# Mutating a minibinder against a GNAT acetyltransferase

A tyrosine on a β-strand, just after two threonines, was the landmark of this site on a bacterial GNAT-family acetyltransferase. The binder was a 77-residue design with two helices and a C-terminal tail. All structures and binding effects here came from prediction, not from laboratory measurement.

Target sequence: MIIRKYQSLDCEEMAQLFYGTVHTINRKDYSKEQLDVWADGKVDIESWNQRYLSSHTLVAIEDKRIVGFGNIDDQGYLDMLYVHKEYQNNQIATKLCDQLEKFVTSKITTYASISAREFFEKRGYRVIRENEVIRKGITLTNYLMEKE

Starting binder: LSHLVDLDNPKQRRIFFRNLRDVIVAFFDVIYYGGRVIYYAIRGDRRRFRREYREFRDAQRMFKEFTLNLLGLYHPN

Predicted complex (target, then binder):
């Protein structure tokens, strides 16, 4: 497995990975309606491209495909962290976070899904508050988490 | 996007107004800390300038995130 810097050509494959993971892995903690508003399959590729170009974005490669990605900005906000649905439990998220966290020396914050909360707690993050968002009439729960 | 919030639903009403409050508080935090950054820059107080600049950047981040949350545009990871 190789971890490298994001390239604009990665964006469409990352969007497919995101959709596949949300609709399979996150099913254990979220309803179908929640998953449909979380990942509706209509990612604006140019908006995503600008998002990842404007922060420290890493892509994990294995078997000549993207198996994970994540990003962190200069202020310590960990924005995205996703692992391919077929490559779970291979420590990809761990290895991505190990490198992402090295970009900053500040406090790191993230909004973790219900599914991701335990992963971040094991990395030394703590829950600051439970957060709720309403999207297209559907309530989604996540957790504001921080690591000093 | 706020048109999709059902204000007759007590749970969604509470979430909406809590999220709205978060945006309003964060907006005033940006203004407050921005003013303090400028004040201590003019006074030449390097230690307080650096401290208030961190608070200002944190407030800007929170304002952005709370605004996305209110609009239903935020993605949990």
């Amino acid at each position: 497995m190789i971890i490298r810097k994001y390239q604009s050509l990665d964006c469409e494959e990352m969007a497919q990975l995101f959709y596949g993971t949300v609709h399979t892995i996150n099913r254990k903690d979220y309803s179908k309606e929640q998953l449909d508003v979380w990942a509706d399959g209509k990612v604006d590729i140019e908006s995503w491209n600008q998002r990842y170009l404007s922060s420290h974005t890493l892509v994990a490669i294995e078997d000549k495909r993207i198996v994970g990605f994540g990003n962190i900005d200069d202020q310590g906000y960990l924005d995205m962290l996703y692992v391919h649905k077929e490559y779970q439990n291979n420590q990809i998220a761990t290895k991505l976070c190990d490198q992402l966290e090295k970009f900053v020396t500040s406090k790191i914050t993230t909004y973790a899904s219900i599914s991701a909360r335990e992963f971040f707690e094991k990395r030394g993050y703590r829950v600051i508050r439970e957060n709720e968002v309403i999207r297209k009439g559907i309530t989604l729960t996540n957790y504001l988490m921080e690591k000093e | 996007l706020s048109h999709l919030v059902d204000l007759d639903n007590p749970k969604q009403r509470r979430i909406f107004f809590r999220n709205l409050r978060d945006v309003i508080v964060a907006f005033f935090d940006v203004i407050y800390y921005g003013g303090r950054v400028i004040y201590y820059a003019i006074r030449g107080d390097r230690r307080r300038f650096r401290r208030e600049y961190r608070e200002f950047r944190d407030a800007q981040r929170m304002f952005k995130e709370f605004t996305l949350n209110l609009l239903g545009l935020y993605h949990p990871n």

Each round mutated the parent, meaning the best binder up to that point.

## Round 1: D22Y

D22, in the binder's first helix, had no assignable contacts because the starting design could not be placed reliably. Tyrosine lowered predicted affinity. The mutant's placement was also uncertain, leaving no structural explanation.

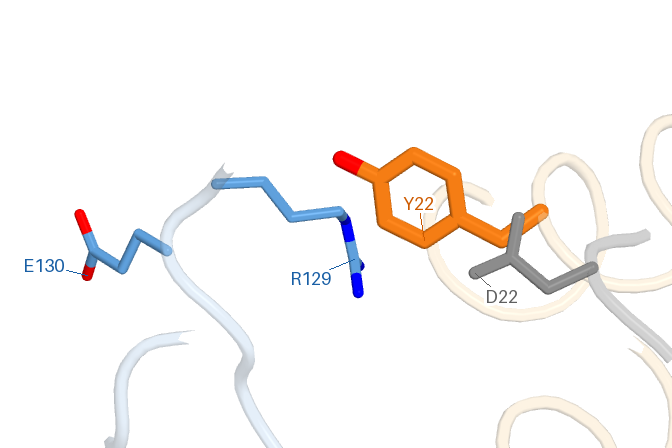
D22Y near target R129 and E130, with the old side chain gray, the new one orange and target residues blue. Dashes in these pictures mark polar contacts in a single prediction; the description keeps to bonds found in a majority of the models.

## Round 2: I15K and R18Y

Two first-helix residues with unknown partners changed together, I15 to lysine and R18 to tyrosine. The pair scored below the parent, again without a dependable pose to interpret.

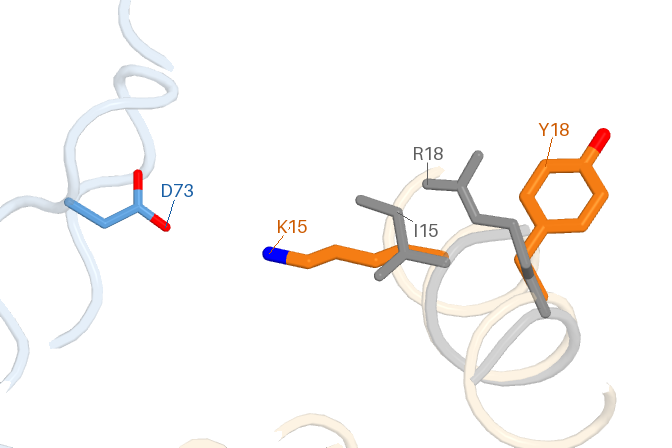
I15K and R18Y near target D73, with the old binder laid onto the new pose.

## Round 3: P76L

Leucine replaced the tail's P76, whose contacts were likewise unresolved. Predicted affinity stayed about level, and removing the proline's backbone constraint did not settle the pose.

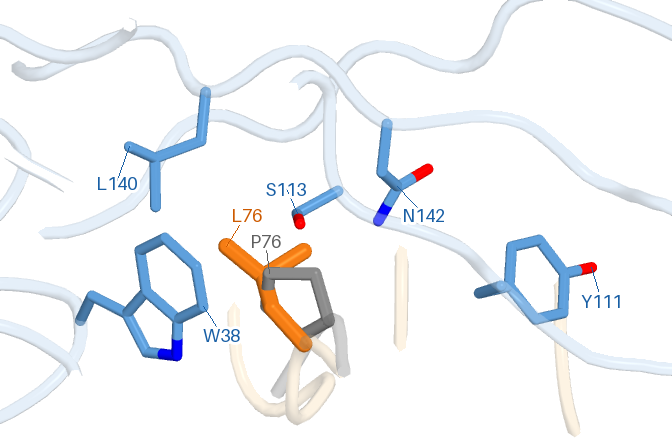
P76L among target W38, Y111, S113, L140 and N142.

## Round 4: M62Y and F66E

In the still unplaced second helix, M62 became tyrosine and F66 glutamate. This was a poorer predicted binder. Putting charge on a hydrophobic face may have been costly, but no reliable pose supported that reading.

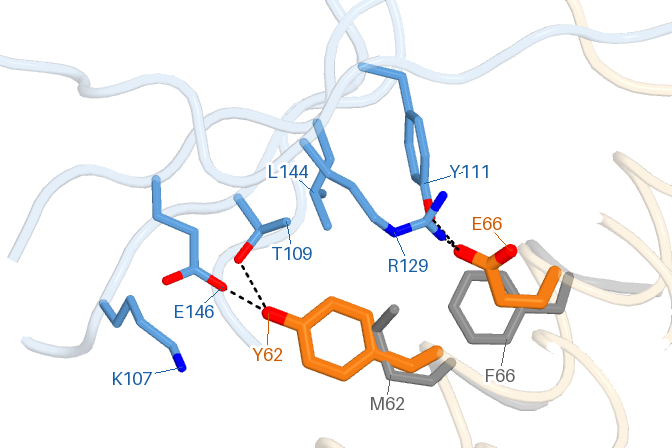
M62Y and F66E near target K107, T109, Y111, R129, L144 and E146.

## Round 5: L4W and K11N

Neither L4, in the N-terminal loop, nor K11, in the first helix, had defined partners. Mutating both made little predicted difference. W4 lay against target K136 and made a backbone hydrogen bond with G137, while N11 grazed target T139, apparently for no net gain.

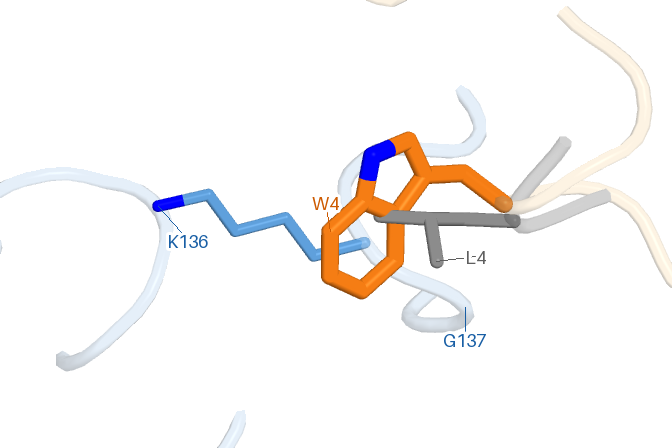
L4W beside target K136 and G137.

## Round 6: R18N and Y74V

Smaller residues replaced first-helix R18 and tail residue Y74, both without established contacts. The mutant scored alongside the parent. N18 found no lasting partner, whereas V74 rested on target Y111; one mutation could have masked the other.

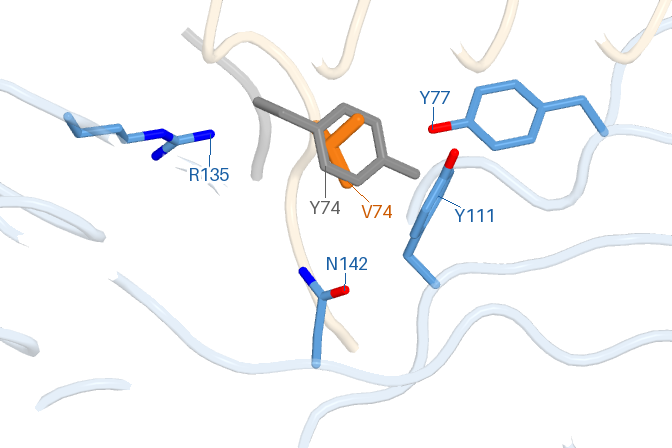
Y74V near target Y77, Y111, R135 and N142.

## Round 7: Y74M

The binder's Y74, still unplaced in the parent, now changed alone to methionine. Predicted affinity rose, and this became the parent. M74 packed against target Y111, suggesting that a flexible aliphatic chain suited that ring's surroundings better than a second tyrosine.

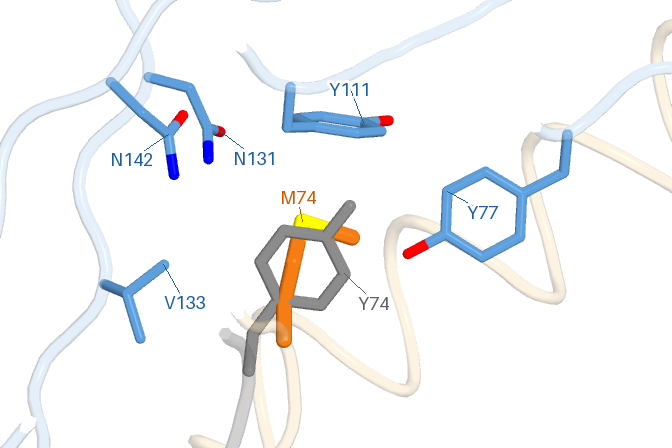
Y74M among target Y77, Y111, N131, V133 and N142.

## Round 8: E65V and N77T

Second-helix E65 lay against target Y77 and Y111 and hydrogen-bonded to T109 and Y111. The binder's last residue, N77, sat among target M80, L81 and F120, bonding to T110 and nearby backbone. The double mutant scored far above the parent and replaced it.

V65 packed against target Y77, T109 and Y111, plausibly sparing the cost of burying a carboxylate. T77 kept the asparagine's packing and its bonds to target T110 and Y111. Binder R61 also gained a salt bridge with target E146, and binder F66 reached target L144. Neither mutation could be credited alone.

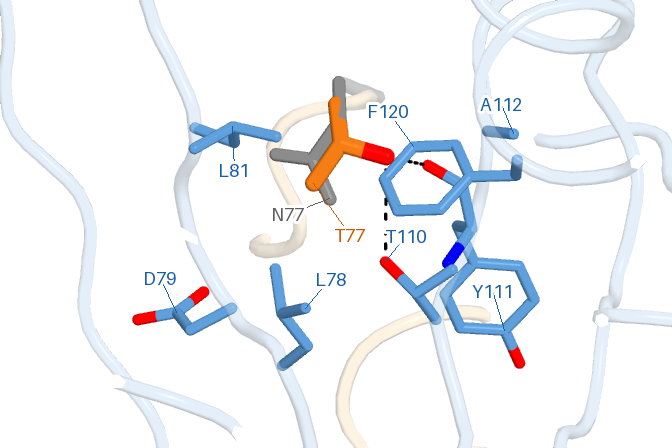
N77T among target L78, D79, L81, T110, Y111 and F120.

## Round 9: L4P and K11N

Binder L4 only brushed target I134, K136 and G137, while K11 formed a salt bridge with target E132. With proline and asparagine there, predicted affinity hardly moved. P4 had no steady partner and N11 skimmed target T139, but binder R14 took over the salt bridge, which may have covered the loss.

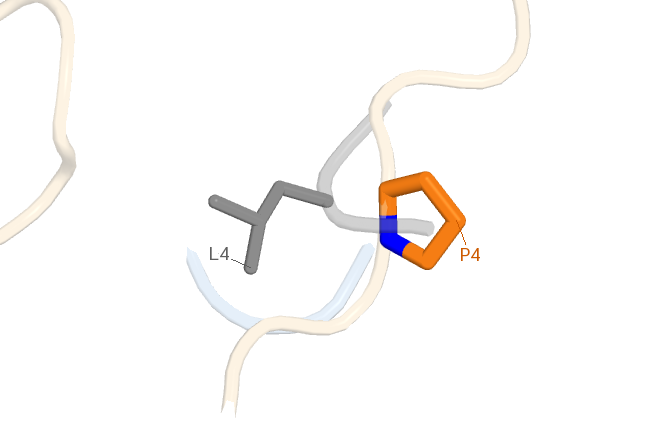
L4P, with no target residue close enough to be drawn.

## Round 10: D58N and T77N

Second-helix D58 paired with target K107, and T77 occupied the pocket by target M80, L81 and F120. Changing both to asparagine gave a comparable predicted binder, so the parent stayed.

N58 barely reached target K107, while N77 recovered bonds to the backbone of target D79, L81 and S113. This hinted that E65V had mattered more in round 8, although the two mutations here might have cancelled.

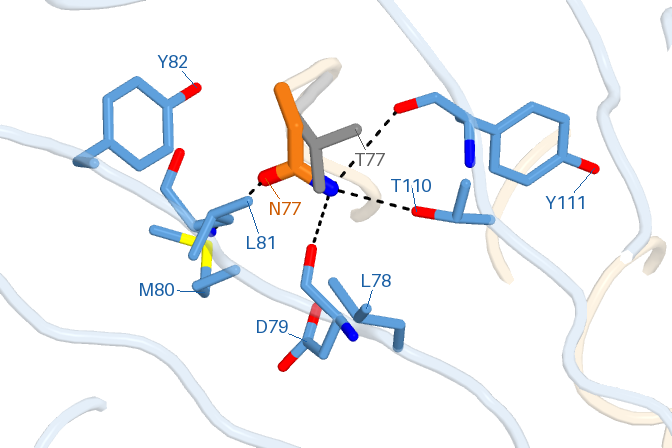
T77N among target D79, M80, L81, T110 and Y111.

## Round 11: D22Y and M74I

Binder D22 formed a salt bridge with target R129, and M74 touched target Y111 and V133. Together the mutations were expected to help, and both were carried forward.

Y22 lay along target R129 and hydrogen-bonded to it, a common arrangement for tyrosine and arginine. I74 kept the methionine's partners and added a backbone bond to target R135. D22Y alone had lowered predicted affinity in round 1, so either isoleucine supplied the gain or tyrosine needed an already settled interface.

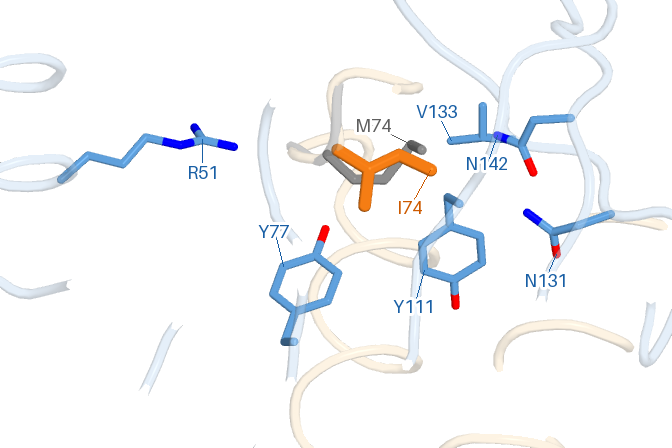
M74I among target R51, Y77, Y111, N131, V133 and N142.

## Round 12: P76M

The tail's P76 contacted target W38, S113 and N142, with its backbone bonded to Y82. Methionine made a better predicted binder and was kept.

M76 exchanged target S113 for L140 and retained the other partners. Neighbouring H75 gained a backbone bond to target W38, and binder N69 bonded to the backbone of target E132. Longer hydrophobic reach and a freer tail may both have contributed; leucine's lack of effect in round 3 had come before there was a settled pose.

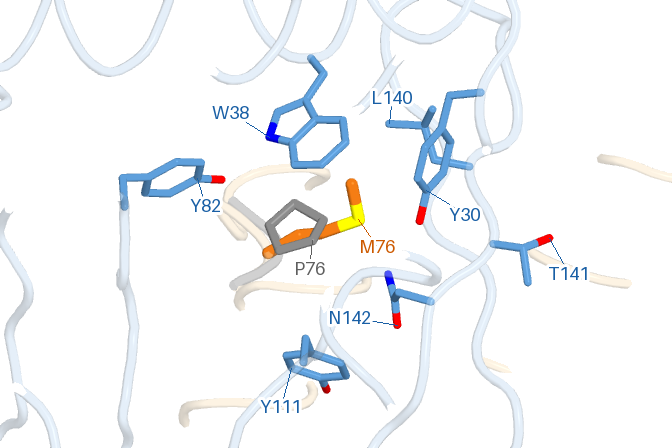
P76M among target Y30, W38, Y82, L140 and N142.

## Round 13: V65L and I74Y

Both binder residues leaned on target Y111, with V65 also touching target Y77 and I74 touching V133. Predicted affinity fell when they were enlarged.

L65 added target T109, and Y74 hydrogen-bonded to target N131 and N142. However, the bonds from binder Y22 to target R129 and from binder H75 to target W38 disappeared. Extra bulk at either position may have shifted the wider interface.

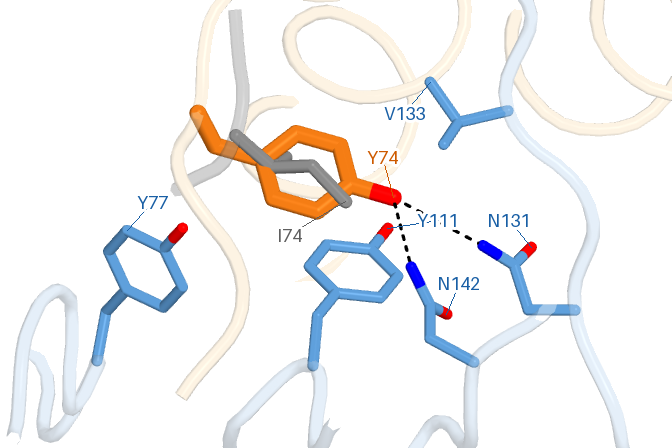
I74Y among target Y77, Y111, N131, V133 and N142.

## Round 14: L1M and M76L

The binder's L1 had no consistent contact, while M76 touched target W38, L140 and N142. Swapping their identities scored about the same, and the parent stood. M1 remained free, and L76 packed against target W38, Y111 and N142, suggesting that either aliphatic chain could serve.

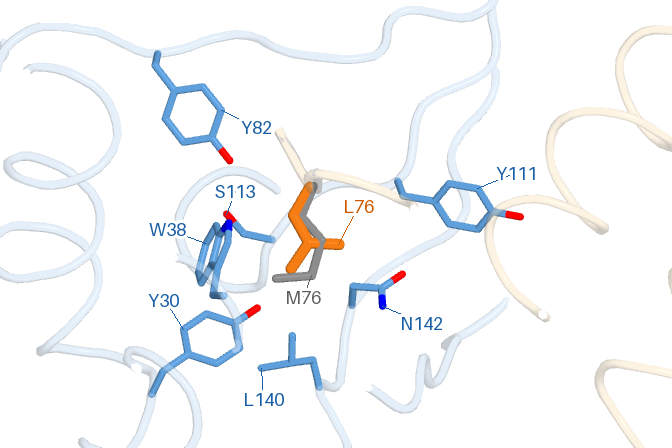
M76L among target W38, Y82, Y111, L140 and N142.

## Round 15: F66L and M76Y

Second-helix F66 covered target R129 and L144, and M76 sat by target W38, L140 and N142. This combination was expected to hurt.

Y76 reached additional target residues, S113 and V133, but L66 only grazed target Y111 and R129, and binder Y22 lost its bond to R129. Losing the phenyl ring was a plausible cause, though crowding by tyrosine could not be excluded.

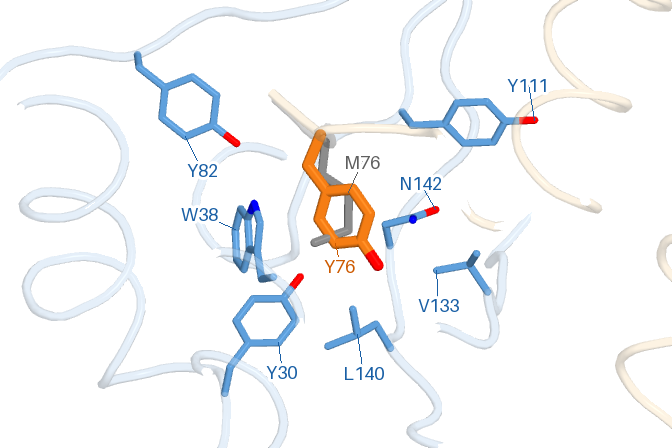
M76Y among target W38, Y82, V133, L140 and N142.

## Round 16: F66H and T77Y

F66, against target R129 and L144, became histidine. T77, tucked among target L78, M80, L81 and F120 and bonded to T110 and Y111, became tyrosine. The result scored below the parent.

H66 hydrogen-bonded to target R129 but left L144. The binder's new Y77 extended toward target A93, A116 and F119, giving up the bonds to T110 and Y111. Either lost helix packing or a displaced terminus could have been responsible.

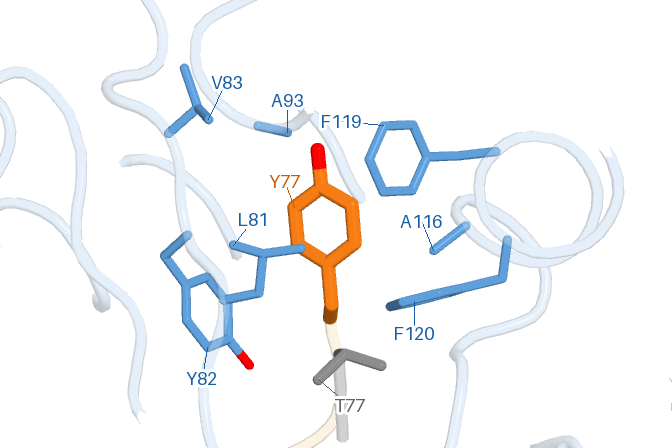
T77Y among target L81, Y82, A93, A116, F119 and F120.

## Round 17: L68V

Second-helix L68 rested on target Y77. Shortening it to valine gave a poorer predicted binder. V68 still touched that ring, but binder F66 lost target R129 and binder N69 lost its bond to target E132. Leucine's reach, or its greater preference for helices, probably helped seat this segment.

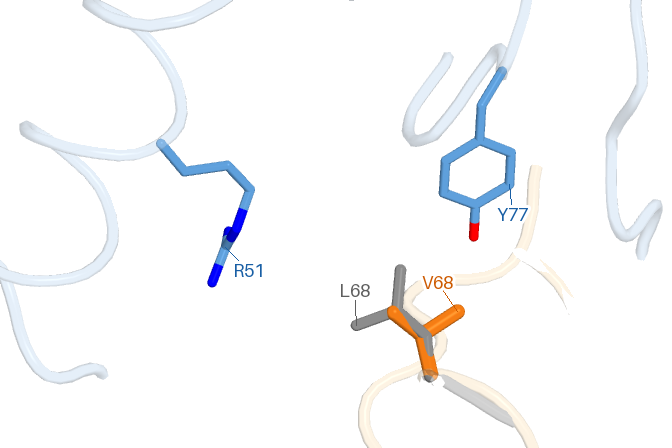
L68V beside target R51 and Y77.

## What the target favored

The best design came from round 12 and carried D22Y, E65V, Y74I, P76M and N77T. It was a far better predicted binder than the start, with a confidently modelled interface.

Final binder: LSHLVDLDNPKQRRIFFRNLRYVIVAFFDVIYYGGRVIYYAIRGDRRRFRREYREFRDAQRMFKVFTLNLLGLIHMT

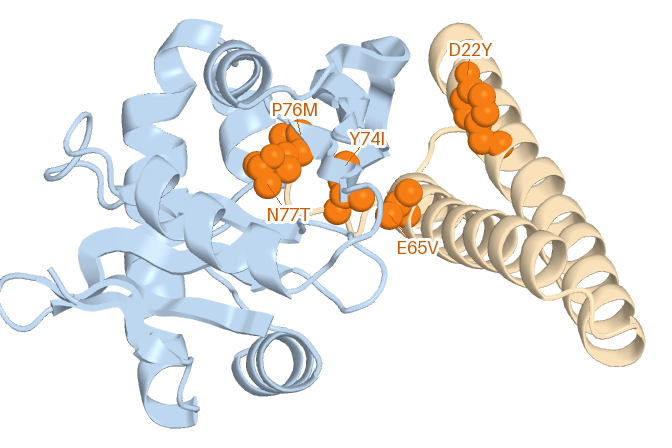
The final complex, with the target pale blue, the binder pale orange and side chains that differ from the start as orange spheres.

The predictions favored an interface carried by the second helix and tail. Around target Y77 and Y111, they preferred aliphatic residues of fitting size: valine at binder position 65, leucine at 68, and isoleucine or methionine at 74. Phenylalanine at 66 covered target R129 and L144, with binder Y22 also against R129. Position 76 took methionine or leucine beside target W38, and position 77 suited a small polar residue, threonine or asparagine, able to bond to target T110 and the Y111 backbone.

The mutations tried at binder positions 1, 4 and 11 made little predicted difference. The predictions disfavored shortening L68 and, on the evidence of paired mutations, replacing F66 or putting tyrosine at 74, 76 or 77, where new local contacts came with lost hydrogen bonds elsewhere.